# Side-chain requirements for a nanobody against an aldehyde-activating protein

A binder that covers charged side chains must compensate for the water it displaces. The site considered here, on an aldehyde-activating protein from a Deltaproteobacteria bacterium, posed this problem on a surface made mostly of β-strands, where arginines and glutamates lay among small hydrophobic residues. The binder was a 116-residue nanobody, numbered sequentially rather than by an antibody convention. All structures and binding effects described here were predicted by computation, not measured in the laboratory.

Target sequence: MRLEGTCHCGNIAIVLETEQAPRDLPLRACACSFCRRHGARTTSDPAGRARVGIQDRALTSRYVFGLRTAEMVVCARCGVYCGAVMREGKQAWAVLNANLFLDPAFDRSAQSVSYEGETAEQRIARRKRLWTPVELLEP

Starting nanobody: EVQLVESGGGLVQAGGSLRLSCAASGSISSINAMGWYRQAPGKQRVVVASISRSGLIKYSNSVKGRFTISRDNAKNTVYLQMNSLKPEDTAVYYCWLEGRRLRAYWGQGTQVTVSS

In the starting model, binder L102 in CDR3 lay against target A13, V15, R51, V52 and G53, and its backbone hydrogen-bonded to target R2. Binder E98 formed salt bridges with target R2 and R51, while CDR1 touched target L137 and CDR2 met target R49. Each candidate carried substitutions in the nanobody and was compared with the incumbent, the best design up to that point.

## L56→M

L56→M was predicted to be tolerated, with no clear gain. In CDR2, leucine had only grazed target R49, whereas the longer methionine rested against it, and binder S60 gained contact with target E19. These additions did not displace the starting design.

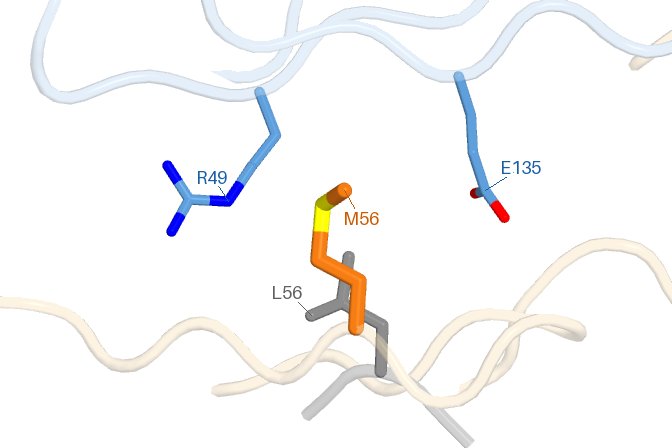
L56→M near target R49 and E135, with the old side chain in gray, the new one in orange and target residues in blue. Only one of the repeated predictions is pictured each time, with dashes for its possible hydrogen bonds; the text goes by what most predictions agree on, which may be fewer bonds.

## K58→L

Predicted binding was much stronger with K58→L, and this candidate became the incumbent. The CDR2 lysine had lain against target R49, while leucine contacted both R49 and E17. Binder Y37 and S50 gained hydrogen bonds to target E17, and Y37 another to the backbone of target M1. Leucine probably suited the position because it covered the aliphatic stems of both charged residues without placing a positive charge beside the arginine.

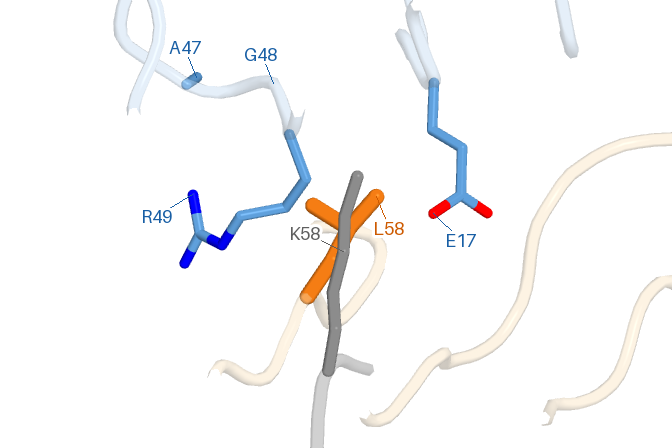
K58→L with target E17, A47, G48 and R49.

## S50→A + L102→I

S50→A + L102→I was predicted to be severely damaging. No reliable binding geometry emerged, so the new contacts were unknown. Alanine lacked the hydroxyl through which binder S50, in CDR2, had bonded to target E17. Isoleucine, branching nearer the backbone, may have fitted poorly where L102 had met target A13, I14, V15 and R51 to G53. Either change could have been responsible.

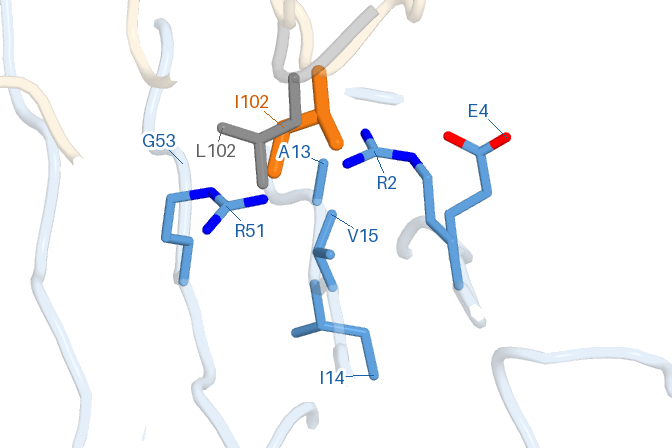
L102→I with target R2, E4, A13, I14, V15, R51 and G53.

## E98→D + L102→I

The CDR3 pair E98→D + L102→I was predicted to destabilize the complex greatly, and its placement on the target was likewise uncertain. Aspartate kept the charge of E98 but may have been too short to bridge target R2 and R51. The recurrence of L102→I cast suspicion on isoleucine, although it was not tested alone.

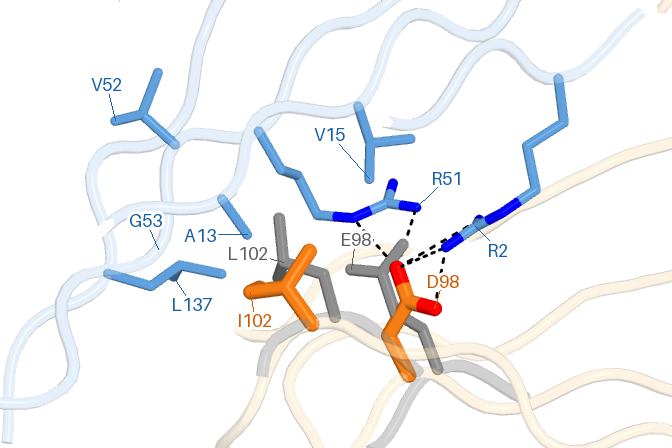
E98→D + L102→I with target R2, A13, V15, R51, V52, G53 and L137.

## S30→V + L56→M

S30→V + L56→M was predicted to be advantageous, and both substitutions were carried forward in a new incumbent. Neither serine nor valine at CDR1 position 30 touched the target consistently. Methionine kept the leucine's contact with target R49 and also reached P133. Binder S54 gained a backbone hydrogen bond to target E135, while Y37 lost its bond to target M1. Methionine's flexibility may have helped, but L56→M alone had been neutral in the starting design, so neither substitution could be given the credit.

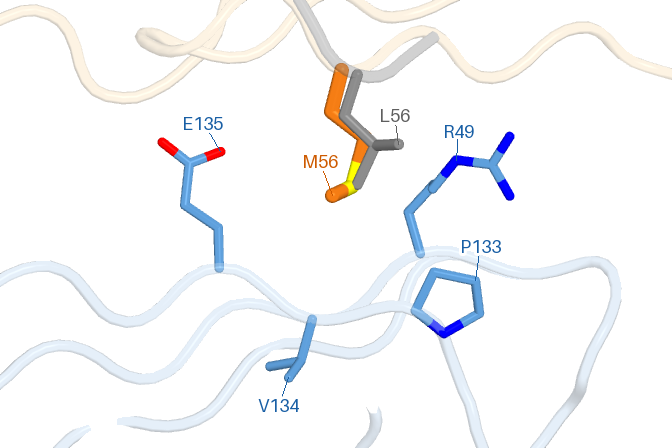
L56→M with target R49, P133, V134 and E135.

## M56→L + L58→K

With the reversions M56→L + L58→K, predicted binding was far weaker. Binder L56 exchanged side-chain contact with target R49 and P133 for contact with E135 and a backbone bond to R49. Binder K58 still touched target R49 and bonded to the backbone of A47, but no longer lay against E17. The hydrogen bonds from binder S50 and S60 to target E17 and E19 also disappeared. Given the earlier single substitutions, lysine was the likelier cause.

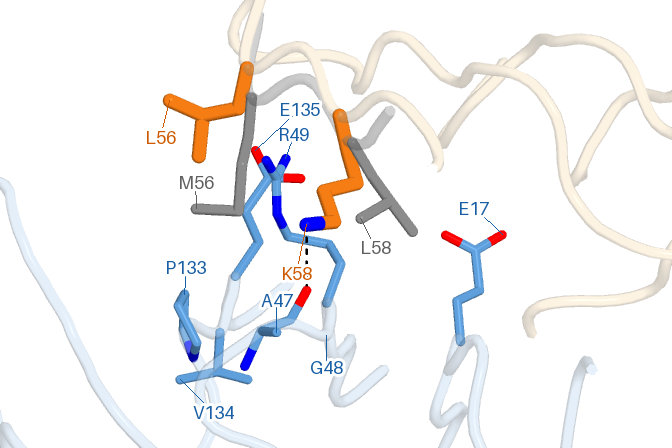
M56→L + L58→K with target E17, A47, G48, R49, P133, V134 and E135.

## R53→A

R53→A left predicted binding essentially unchanged, and the incumbent stood. This CDR2 arginine had only brushed target E135, L137 and E138, and alanine made no persistent contact. Binder S54 lost its backbone bond to target E135 as M56 came to touch that residue. Despite the nearby glutamates, the positive charge appeared dispensable.

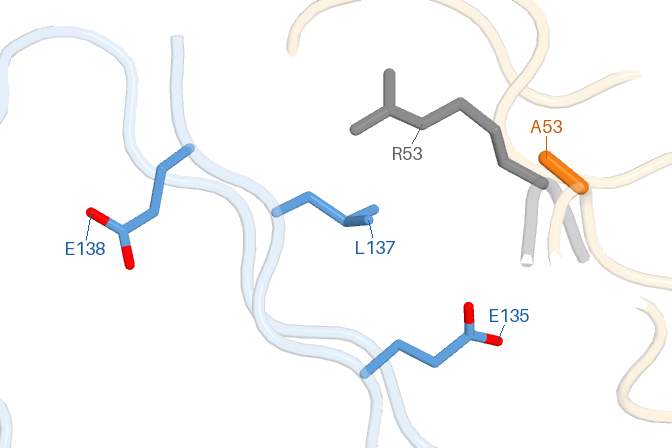
R53→A with target E135, L137 and E138.

## N32→I

N32→I was predicted to be tolerated but was not adopted. Both side chains at this CDR1 position rested on target L137. Binder M56 shifted from target P133 to E135, and hydrogen bonds from binder S54 and R101 to target E135 and Q55 were lost. A more hydrophobic partner for L137 thus brought no net benefit.

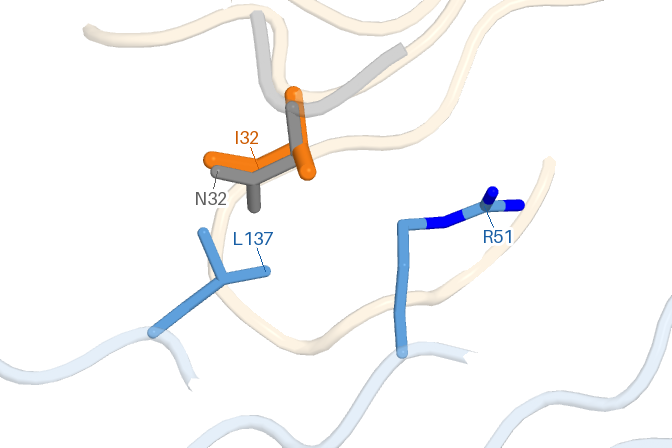
N32→I with target R51 and L137.

## R53→K

The conservative R53→K made no appreciable difference to predicted binding and was set aside. Lysine did not sustain even the arginine's marginal contacts around target E135, although binder N61 gained contact with target E19. The result agreed with a peripheral role for position 53.

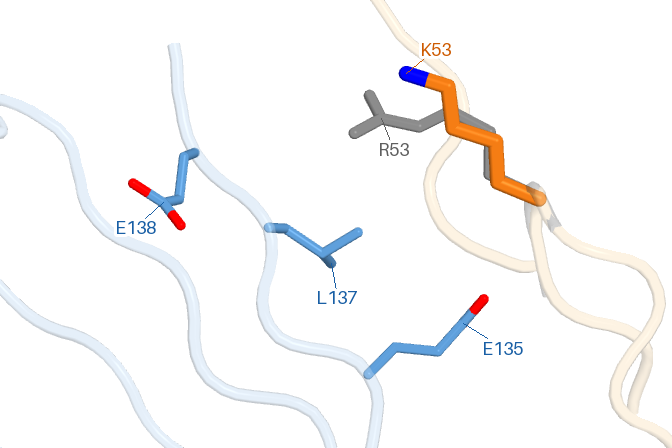
R53→K with target E135, L137 and E138.

## N32→D + R101→H

N32→D + R101→H was predicted to destabilize the complex. Aspartate still touched target L137. In CDR3, histidine remained against target Q55 but lacked the arginine's hydrogen bond, and binder S54 lost its backbone bond to target E135. Both bonds had also vanished harmlessly with N32→I, so their loss was an incomplete explanation. The shift toward negative charge near the target's C-terminal glutamates may have mattered.

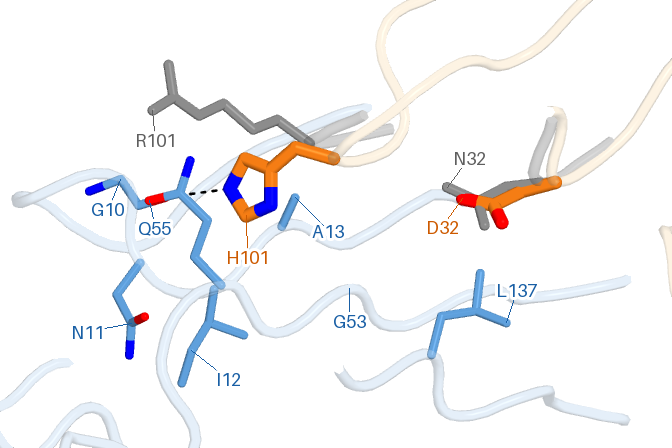
N32→D + R101→H with target G10, N11, I12, A13, G53, Q55 and L137.

## N32→F + L58→P

Predicted binding was much weaker for N32→F + L58→P. Phenylalanine extended the contact at target L137 to E138 and P139, but proline kept only R49 of the leucine's partners. Binder S50 lost its bond to target E17, and binder E98 lay close to that like-charged residue. The disturbance around E17 suggested that proline was at fault, though this pair could not establish it.

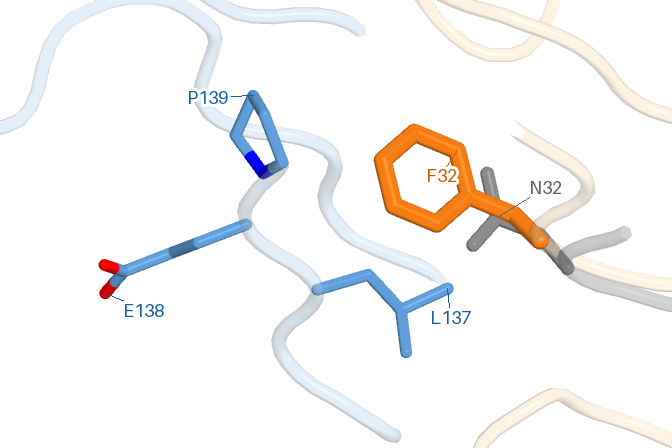
N32→F with target L137, E138 and P139.

## R53→D + L102→R

R53→D + L102→R was predicted to be highly damaging. The nanobody could not be placed with confidence. Arginine would have put a long, charged side chain into the largely hydrophobic patch occupied by L102, beside target R51, while aspartate would have approached target E135 and E138. Either mismatch was plausible, although the earlier tolerance at position 53 pointed more toward position 102.

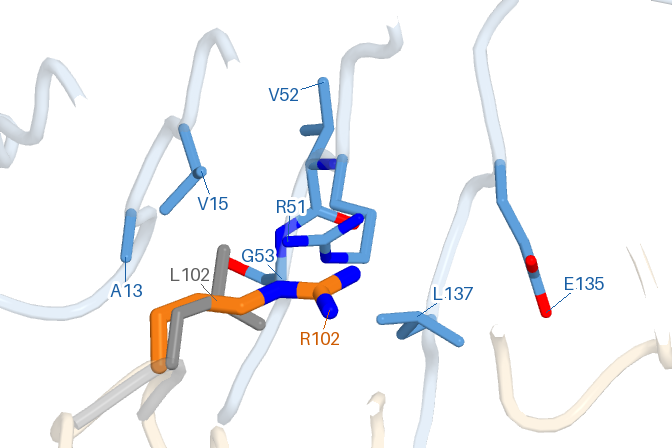
L102→R, laid onto the incumbent's pose, with target A13, V15, R51, V52, G53, E135 and L137.

## I57→Y

I57→Y was predicted to be neutral and was not retained. Both CDR2 residues hydrogen-bonded to target R49 through the backbone, which presumably made side-chain identity less important. Binder S54 again lost its backbone bond to target E135 without evident cost.

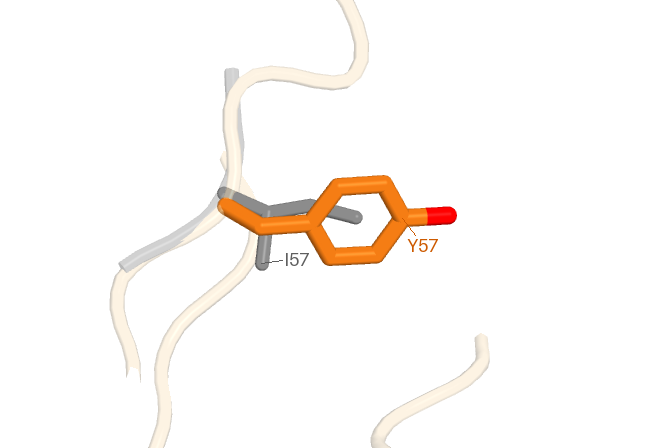
I57→Y, with no target residue near enough to be drawn.

## S52→L + L58→G

The CDR2 pair S52→L + L58→G weakened predicted binding. Binder L52 replaced the serine's hydrogen bond to target E135 with packing against R51 and E135, while glycine scarcely reached target R49 and left E17. Binder I57 and S60 lost their bonds to target R49 and E19. New contacts, from binder V47 to target E17 and binder S50 to target R49, may have compensated in part. The two substitutions' effects could not be separated.

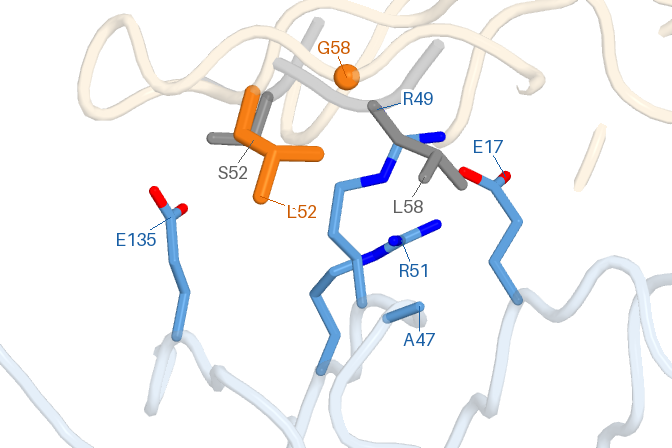
S52→L + L58→G with target E17, A47, R49, R51 and E135.

## R53→L + A104→R

R53→L + A104→R was predicted to destabilize the complex severely. Binder L53 made no lasting contact. In CDR3, A104 had sat against target R2, and arginine kept that contact while bringing like charges together. Binder Y37 also lost its packing against target M1 and R2. Repulsion and crowding at R2 were the likeliest explanation, although A104→R was not isolated.

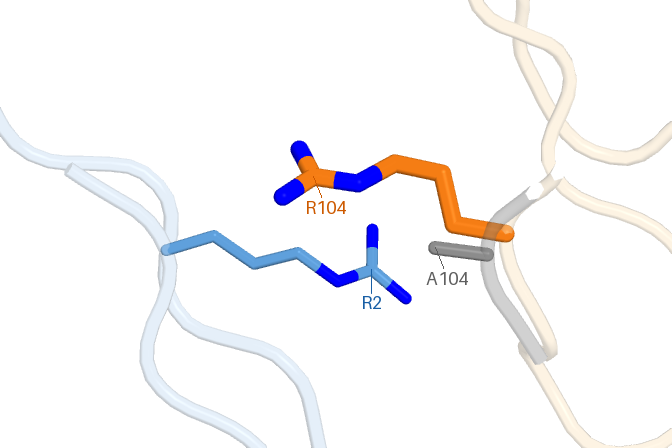
A104→R with target R2.

## L58→P

On its own, L58→P was predicted to be strongly damaging. Proline touched target R49 but not E17, and binder S50 lost its bond to E17. Binder A33 and Y37 also lost contact with target R51 and M1, and new contacts from binder R53 and M56 to target E138 and E135 did not compensate. Proline's short reach and constrained backbone probably both contributed, and this substitution was sufficient to account for the decline seen alongside N32→F.

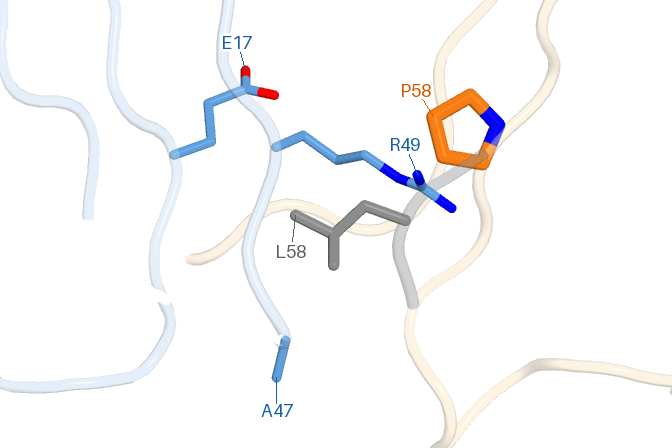
L58→P with target E17, A47 and R49.

## The resulting design

The best design carried S30→V + L56→M + K58→L. Its interface was modelled with confidence, and its predicted binding was much stronger than that of the starting nanobody.

Final sequence: EVQLVESGGGLVQAGGSLRLSCAASGSISVINAMGWYRQAPGKQRVVVASISRSGMILYSNSVKGRFTISRDNAKNTVYLQMNSLKPEDTAVYYCWLEGRRLRAYWGQGTQVTVSS

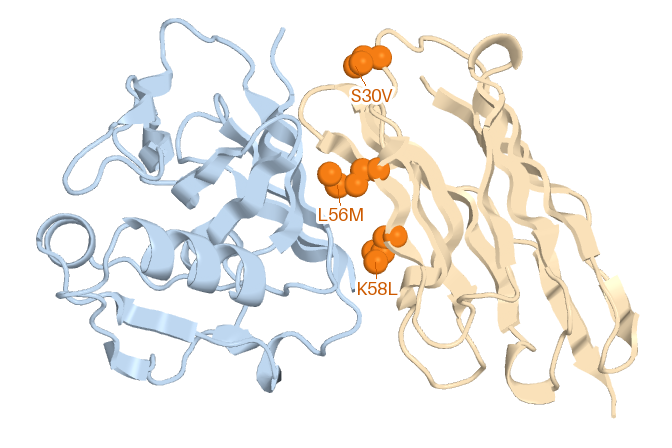
The whole final complex, with the target in pale blue, the nanobody in pale orange and side chains differing from the start as orange spheres.

## What the predictions favored at this site

The clearest preference was for leucine at binder position 58, spanning target E17 and R49, with binder Y37 and S50 hydrogen-bonding to E17. In CDR3, the predictions favored keeping L102 on the patch around target A13 and V15, E98 within reach of target R2 and R51, and a small residue at 104 beside R2, although this evidence came from paired substitutions. Binder S52 and R101 supplied hydrogen bonds to target E135 and Q55, and M56, lying against target R49 and P133, was favored in combination with V30.

Binder positions 32, 53 and 57 accepted some variation without predicted gain. The predictions argued most directly against lysine or proline at 58 and, less conclusively, against glycine there, isoleucine or arginine at 102, a shortened acid at 98, and positive charge at 104 facing target R2.